# A minibinder at the surface of FabZ

The starting design is a helical, 90-residue minibinder that sits against loops and neighbouring strands of FabZ, a 3-hydroxyacyl-ACP dehydratase from Paenibacillus. Every structure here is predicted, and every binding outcome is computed from those structures rather than measured.

Target sequence: MNEIYSLLEQRPPFLFLDKLLELEEGVYAKAVKNISMNEPFFSGHFPRQPIMPGALIMEAAAQLCAVVMGRADEQPDKLPVLIKVELMKFLKPVVPGDRLELEARLLSGTPSLAKFSVEGFVEGRKATNGILVFSFI

Starting binder: SEIDEDIEDMSFFIEDIKSGDEEKREFAKAFALEQVRSGDPELYDGGSIADLAIRLAERPEYLEREFKDEESREVFLEAVAEFREAIENR

Modelled complex:
């Protein structure tokens, strides 16, 4: 059983984490998304030049933040909603064949808000970073 | 320093320009231009590749340090001119 399935409600094709590498609930997580030529978003982004959309890299990072925040059974009626993105950078293209390694770390949190730093690496070099802020509805 | 952080952040762009490979140079420019064309200014907040490149172009001593080869430096500055035009027309 993929342990990510027990930690997230999203499922393929809108699940952008393949493997959980590290998890300290409420603190930090690290996960992997392998980027295949067969990813459905490459047909539109772009037909002549496959590049993972920054919006989907951000969605992958947000899913990892949800993993850090913990299981739905602790607050089963409240969903984290991304309400703010700060200083988001996309520093190199993420392309077919890449192993995108994502990290998320909780910077601060209250019962109503959580702020994370996120980073993404390909072959040890930074491809993205930013700050994501969530509210609970 | 802030300019040194900008240089590290765009290291892939700088490497592609320095490569002398036309295909790598064109791809790097296209990636940066797409951020300008499709980018929400609040999302990037001055951290797009185009923004970083423009800032480096305004610091001559750092520019010459990073691009000692005149040909690569001129290609970089031509890309910056394209970025400024794209931003102006946004």
């Amino acid at each position: 059983m993929n342990e990510i399935y027990s930690l997230l409600e999203q499922r393929p094709p809108f699940l952008f984490l393949d493997k959980l590498l590290e998890l300290e609930e409420g603190v930090y997580a690290k996960a992997v998304k392998n980027i295949s030529m067969n990813e459905p978003f490459f047909s539109g982004h772009f037909p002549r030049q496959p590049i993972m959309p920054g919006a989907l890299i951000m969605e992958a990072a947000a899913q990892l933040c949800a993993v850090v925040m913990g299981r739905a059974d602790e607050q089963p009626d409240k969903l984290p909603v991304l309400i703010k993105v700060e200083l988001m950078k996309f520093l190199k293209p993420v392309v077919p064949g890449d192993r995108l390694e994502l990290e998320a770390r909780l910077l601060s949190g209250t019962p109503s808000l959580a702020k994370f730093s996120v980073e993404g690496f390909v072959e040890g070099r930074k491809a993205t970073n930013g700050i994501l802020v969530f509210s609970f509805i | 320093s802030e300019i040194d952080e900008d240089i590290e952040d765009m290291s892939f762009f700088i490497e592609d320009i320095k490569s002398g490979d036309e295909e790598k140079r064109e791809f790097a420019k296209a990636f940066a231009l797409e951020q300008v064309r499709s980018g929400d200014p609040e999302l990037y907040d001055g951290g797009s590749i185009a923004d970083l490149a423009i800032r480096l172009a305004e610091r001559p001593e750092y520019l010459e340090r990073e691009f000692k080869d005149e040909e690569s430096r001129e290609v970089f500055l031509e890309a910056v001119a394209e970025f400024r035009e794209a931003i102006e027309n946004r």

On the binder's first helix, Asp9 forms a salt bridge with target Lys89, Ser11 and Glu15 engage target Arg125, and Phe12 leans on target Lys92. The second helix brings Phe27 and Phe31 against target Pro93 and its surroundings. Further along, binder Tyr44 meets target Phe90, and binder Ile49 meets target Leu91. All mutations are in the binder, each made on the best design so far.

## The aromatic face of the second helix

The first variant has leucine in place of Phe31, which rests on target Phe90, Lys92 and Pro93, and serine in place of Gly47, which grazes target Lys89. Once these are introduced, the predicted interaction weakens sharply. No reliable bound arrangement emerges, so contacts cannot tell us which mutation is responsible.

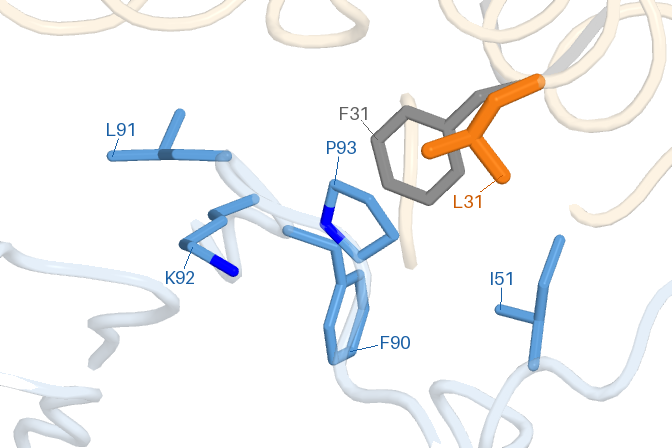
Leucine in place of Phe31 near target Phe90, Lys92 and Pro93, with the old side chain gray, the new one orange and target residues blue. Only one of the repeated predictions is pictured each time, with dashes for its possible hydrogen bonds; the discussion ignores those that don't recur across predictions.

Next come leucine in place of Phe27, which lies against target Gln49, Ile51 and Pro93, and serine in place of Gln35, which hydrogen-bonds to the backbone of target Phe90. With these mutations, binding is likely to be poorer. Leu27 keeps the same partners, but Ser35 has no stable contact, and binder Asp45 leaves target Leu87. Serine is probably too short to reach the backbone, though the lost ring may also matter.

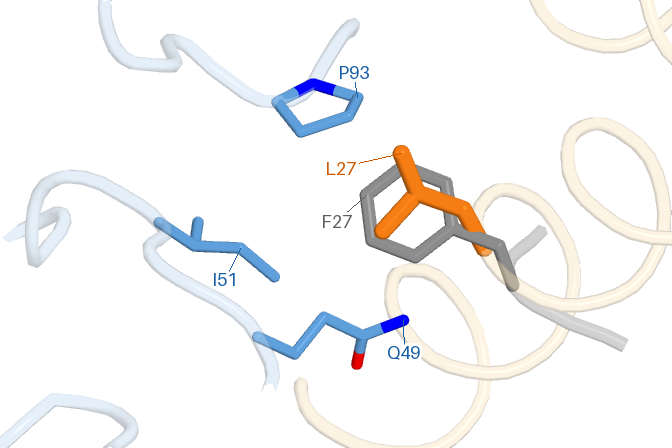
Leucine in place of Phe27, beside target Gln49, Ile51 and Pro93.

Another variant puts arginine in place of Phe27 at that same patch, and phenylalanine in place of Tyr44, which touches target Phe90. This binder is predicted to bind worse. Phe44 retains its partner, whereas Arg27 only brushes target Gln49, suggesting that a flexible, charged side chain covers target Ile51 and Pro93 poorly.

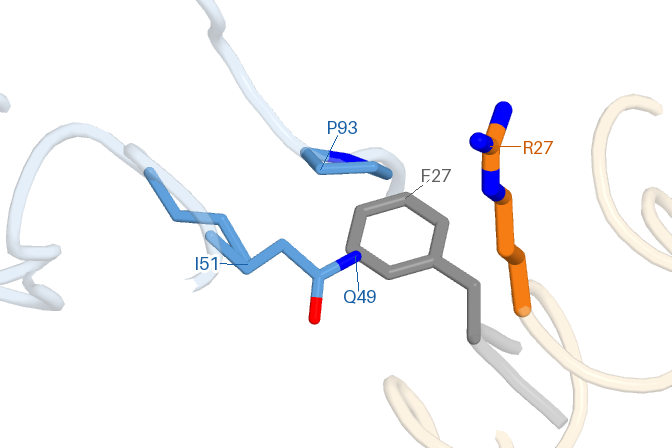
Arginine in place of Phe27, beside target Gln49, Ile51 and Pro93.

Now take isoleucine in place of Phe31, over the target's Phe90 loop, with leucine in place of Glu34, which contacts target Phe46. The bottom line is much poorer predicted binding, with no dependable placement. A branched side chain may be a poor substitute for the flat ring, but its effect is not isolated.

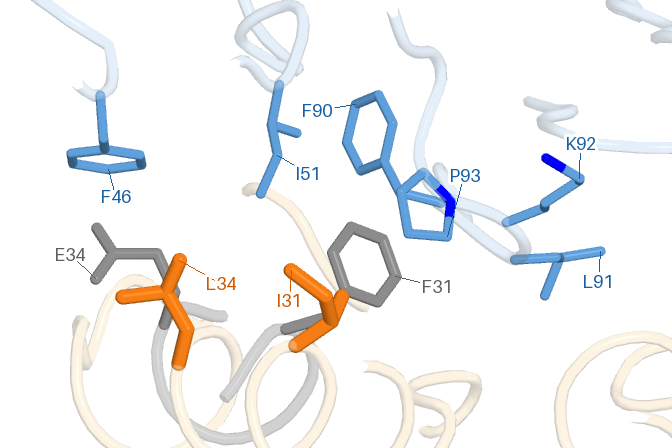
Isoleucine in place of Phe31 and leucine in place of Glu34, with target Phe46, Phe90 and Pro93.

## The first helix and the basic patch

This variant has threonine in place of Asp9 and tyrosine in place of Glu15, the acids paired with target Lys89 and Arg125. It adds asparagine in place of Gly47 and leucine in place of Ile49, beside target Lys89 and Leu91 respectively. Set against the starting design, its predicted binding is far inferior. The complex is too uncertain to read, although removing the salt bridges is a plausible cost.

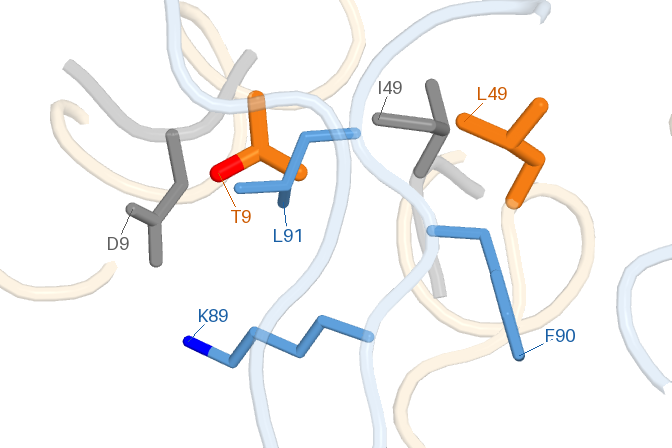
Threonine in place of Asp9 and leucine in place of Ile49, with target Lys89, Phe90 and Leu91.

Lysine in place of Asp9 reverses the charge facing target Lys89, and arginine in place of Asp45 does so beside target Leu87. Once both are introduced, the modelled interaction weakens greatly, and the binder has no settled position. Repulsion from the target's lysine could contribute.

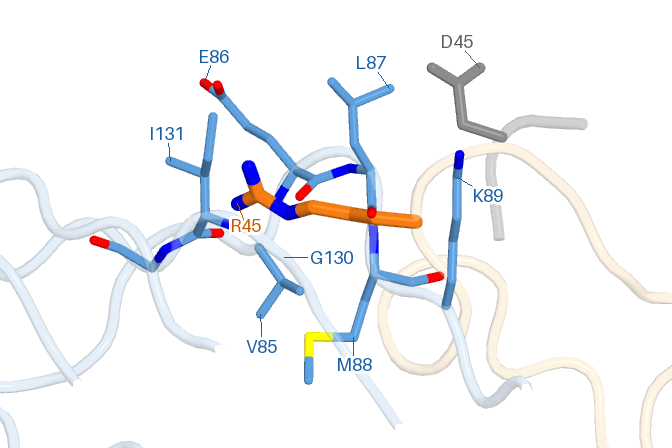
Arginine in place of Asp45, laid onto the earlier design's pose near target Glu86, Leu87 and Lys89.

Next are tryptophan in place of Phe12, which leans on target Lys92, and aspartate in place of Glu15, the partner of target Arg125. If these are made, binding is expected to be better, and this becomes the best design so far. Trp12 spreads across target Leu91, Lys92, Pro93 and Arg125, while Asp15 keeps the salt bridge. Binder Asp9 gains a bridge to target Lys126, although binder Phe31 gives up target Phe90 and Lys92. The larger ring probably buries more of the loop while the shorter acid preserves the charge pairing, but the credit belongs to the pair.

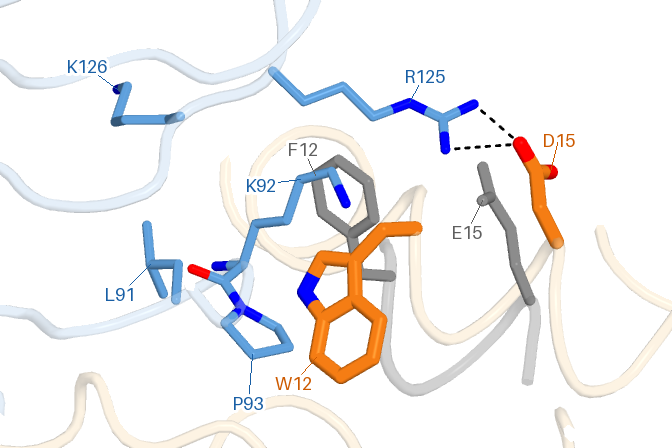
Tryptophan in place of Phe12 and aspartate in place of Glu15, with target Leu91, Lys92, Pro93 and Arg125.

## Around the Phe90 loop and Arg125 of the target

With Trp12 and Asp15 carried forward, a variant puts tyrosine in place of Trp12 on that broad patch, and leucine in place of Phe31, now against target Ile51 and Pro93. The binder is predicted to bind much worse and cannot be placed reliably. Both side chains shrink, so lost nonpolar coverage is a reasonable guess.

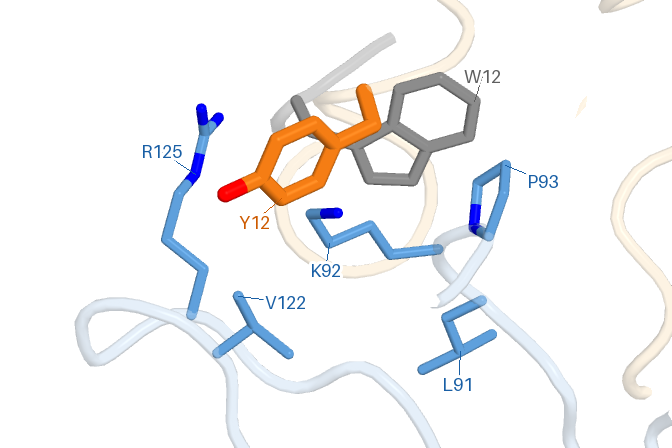
Tyrosine in place of Trp12, with target Leu91, Lys92, Pro93 and Arg125.

Tryptophan in place of Tyr44 and phenylalanine in place of Ile49 enlarge the residues touching target Phe90 and Leu91. The computed verdict is much poorer binding. There is no trustworthy complex to inspect, but one or both sites may lack room for the extra bulk.

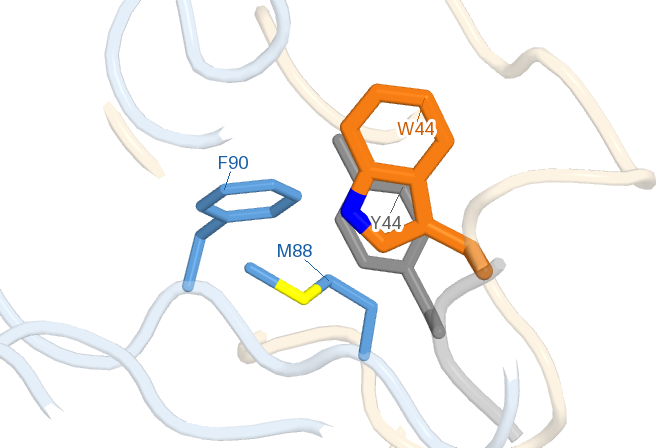
Tryptophan in place of Tyr44, beside target Met88 and Phe90.

The next variant has phenylalanine in place of Trp12 and aspartate in place of Phe31, both neighbours of target Pro93. It also has arginine in place of Glu34, which now skims target Phe46, and tryptophan in place of Leu43, which touches target Val85 and shares a backbone hydrogen bond with target Met88. Against the best design so far, its predicted binding is far inferior, with no convincing arrangement. An acid facing target Ile51 and Pro93 is one suspect among several.

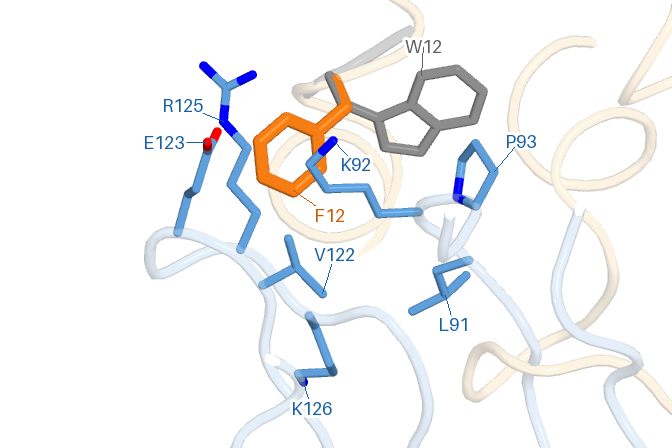
Phenylalanine in place of Trp12, laid onto the earlier design's pose near target Lys92, Pro93 and Arg125.

Arginine in place of Asp15 changes the partner of target Arg125, and glycine in place of Leu52 changes a residue just reaching target Leu91. Once they are introduced, the predicted interaction weakens markedly. The binder's position is unresolved; like charges may repel, and glycine may loosen the fourth helix.

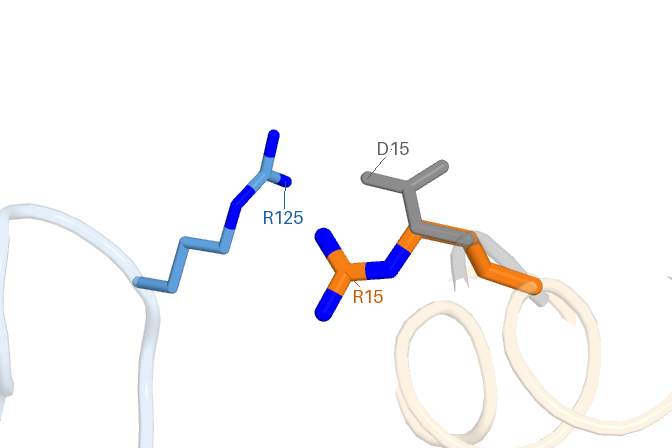
Arginine in place of Asp15, opposite target Arg125.

Consider serine in place of Asp15, again opposite target Arg125, with phenylalanine in place of Tyr44, against target Phe90. Binding is likely to be poorer. Phe44 keeps its contact, but Ser15 hardly reaches the arginine, and binder Trp12 loses target Leu91 and Arg125, even as binder Phe31 regains target Lys92. The salt bridge may help hold the arginine against the tryptophan, though the missing tyrosine hydroxyl could count too.

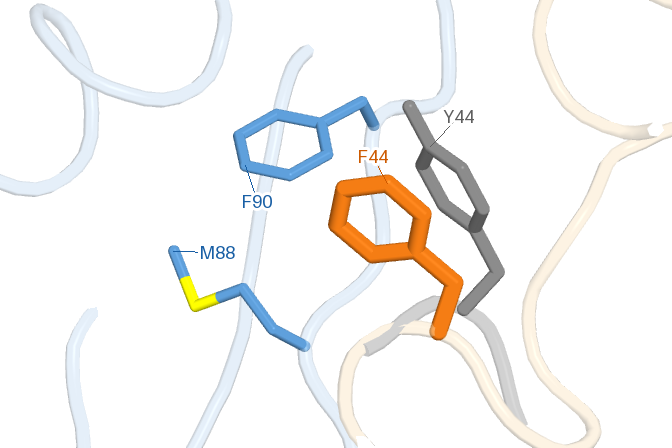
Phenylalanine in place of Tyr44, beside target Met88 and Phe90.

Serine in place of Asp15 appears again, with leucine in place of Phe31, aspartate in place of Leu43 and methionine in place of Leu52. The old residues face target Arg125, Ile51, Val85 and Leu91, respectively. This binder is expected to bind far worse, and its contacts cannot be assigned. Every variant replacing Phe31 has fared badly, which suggests that the ring matters, although it is never changed alone.

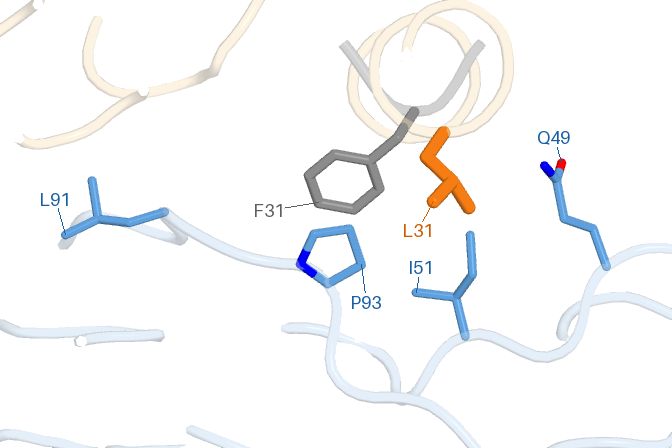
Leucine in place of Phe31, with target Gln49, Ile51, Leu91 and Pro93.

## The third helix and the adjoining loop

Here we have methionine in place of Asp40, which has no lasting target contact, and glycine in place of Asp45, which rests on target Leu87. The bottom line is improved predicted binding, and both mutations are carried forward. Met40 lies against target Phe90, while Gly45 only grazes target Leu87. Binder Tyr44 gains contacts with target Met58 and Val85 and a backbone hydrogen bond with target Leu87, as binder Leu43 leaves that valine. Methionine suits an aromatic neighbour, and glycine may let the backbone settle closer; either could drive the gain.

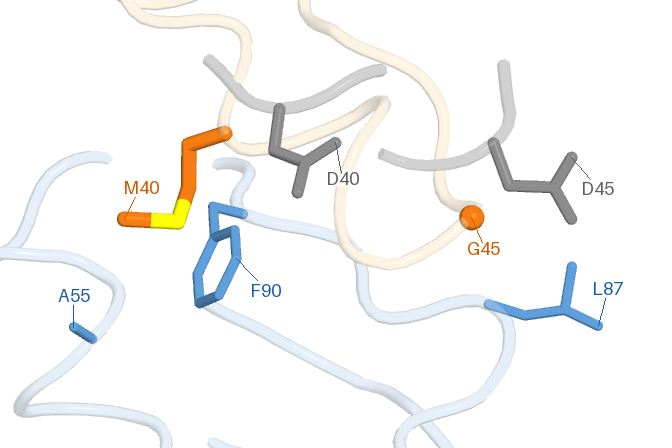
Methionine in place of Asp40 and glycine in place of Asp45, with target Ala55, Leu87 and Phe90.

On that design come tryptophan in place of Asp15, the acid at target Arg125, and phenylalanine in place of Gly46, which lightly touches target Leu87, Met88 and Lys89. Compared with the best design so far, modelled binding is far inferior. Trp15 lies against the arginine and Phe46 against target Met88 and Phe90, and binder Phe31 trades target Ile51 for Lys92. However, the salt bridge is gone, and binder Trp12 again loses target Leu91 and Arg125. The added packing apparently fails to repay those losses.

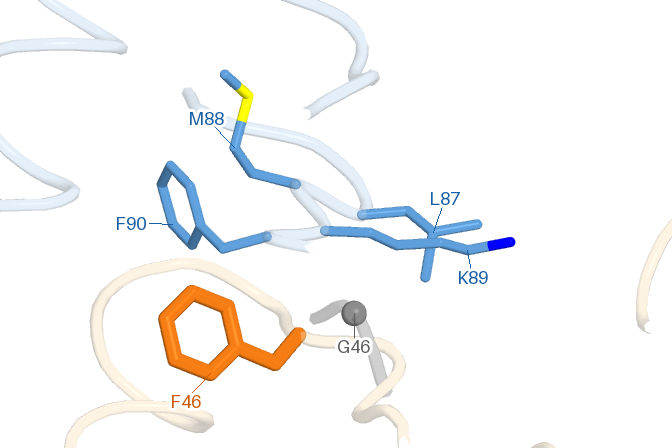
Phenylalanine in place of Gly46, with target Leu87, Met88, Lys89 and Phe90.

Phenylalanine in place of Gly46 is then paired with aspartate in place of Gly47; both glycines skim target Lys89. With these introduced, the predicted interaction weakens greatly. Binder Phe46 contacts target Met88, Lys89 and Phe90, but Asp47 finds no regular partner. Binder Tyr44 loses its backbone hydrogen bonds to target Leu87 and Met88, and binder Trp12 leaves target Leu91. Both variants with this phenylalanine suggest that bulk here disturbs the seating elsewhere.

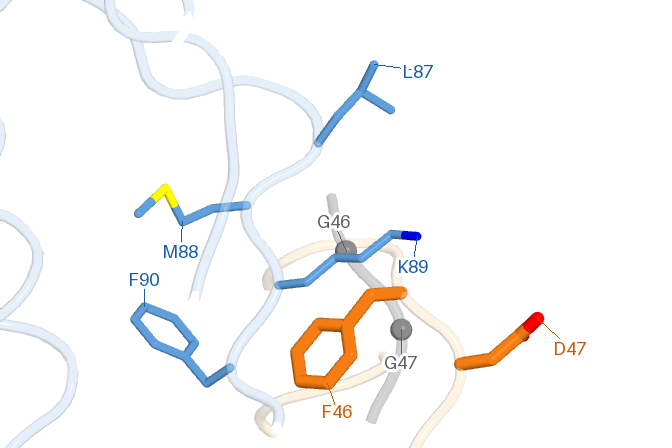
Phenylalanine in place of Gly46 and aspartate in place of Gly47, along target Leu87 to Phe90.

## Beside target Lys89 and Leu91

Arginine in place of Asp9, which pairs with target Lys89 and touches target Leu91, comes with phenylalanine in place of Leu52, at the fringe of that same leucine. If these are made, binding is likely to be much poorer. No clear complex forms in the prediction. As with lysine at position 9, charge repulsion is plausible but unproven.

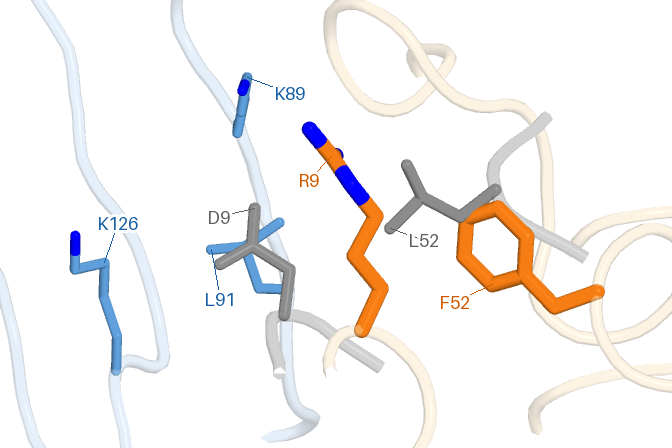
Arginine in place of Asp9 and phenylalanine in place of Leu52, with target Lys89, Leu91 and Lys126.

Another variant has proline in place of Gly47 and methionine in place of Leu52, which brush target Lys89 and Leu91 respectively. It adds glutamine in place of Arg25 and tyrosine in place of Phe83, neither in sustained contact with the target. The binder is predicted to bind better, and all four are kept. Pro47 now sits against target Lys89, Met52 remains marginal, and Gln25 and Tyr83 stay uninvolved. Binder Gly45 gains a backbone hydrogen bond with target Leu87 and binder Phe31 recovers target Lys92, while binder Trp12 loses target Leu91. Proline may stiffen the loop in a shape suited to backbone pairing, though its contribution is not isolated.

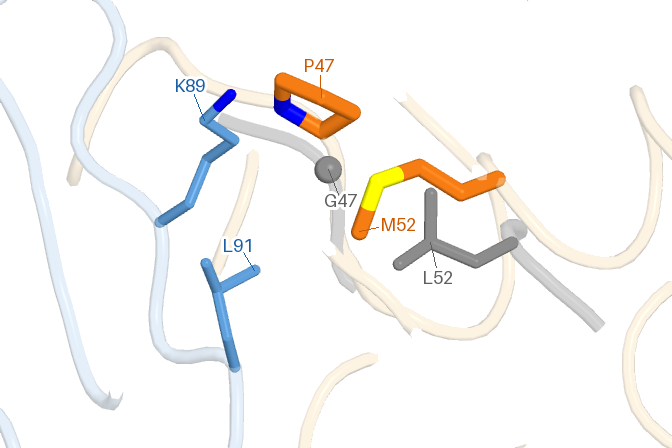
Proline in place of Gly47 and methionine in place of Leu52, with target Lys89 and Leu91.

## The interface as a whole

That variant is the best overall, with predicted binding far better than the starting design's. It carries Trp12, Asp15, Gln25, Met40, Gly45, Pro47, Met52 and Tyr83.

Final binder: SEIDEDIEDMSWFIDDIKSGDEEKQEFAKAFALEQVRSGMPELYGGPSIADMAIRLAERPEYLEREFKDEESREVFLEAVAEYREAIENR

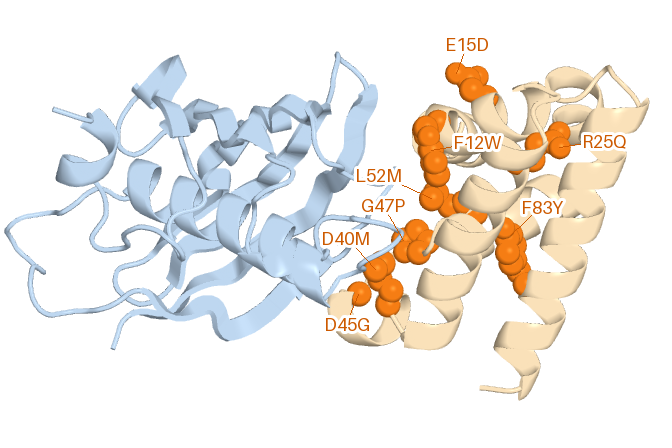
The final complex, with the target pale blue, the binder pale orange and side chains that differ from the start as orange spheres.

The predictions favor acids at binder positions 9 and 15, facing target Lys89, Lys126 and Arg125. They favor broad nonpolar cover around target Pro93, from tryptophan at binder position 12 and phenylalanines at 27 and 31. Target Phe90 is served by binder Met40 and Tyr44, with binder Gln35 reaching its backbone, and target Leu91 by binder Ile49. A compact glycine-glycine-proline loop at binder positions 45 to 47 accompanies backbone pairing with target Leu87 and Met88.

Since the mutations always come in groups, the cautions are inferences. The predictions favor avoiding positive charge at binder positions 9 and 15, charged or smaller side chains at 27 and 31, and extra bulk at 44, 46 and 49.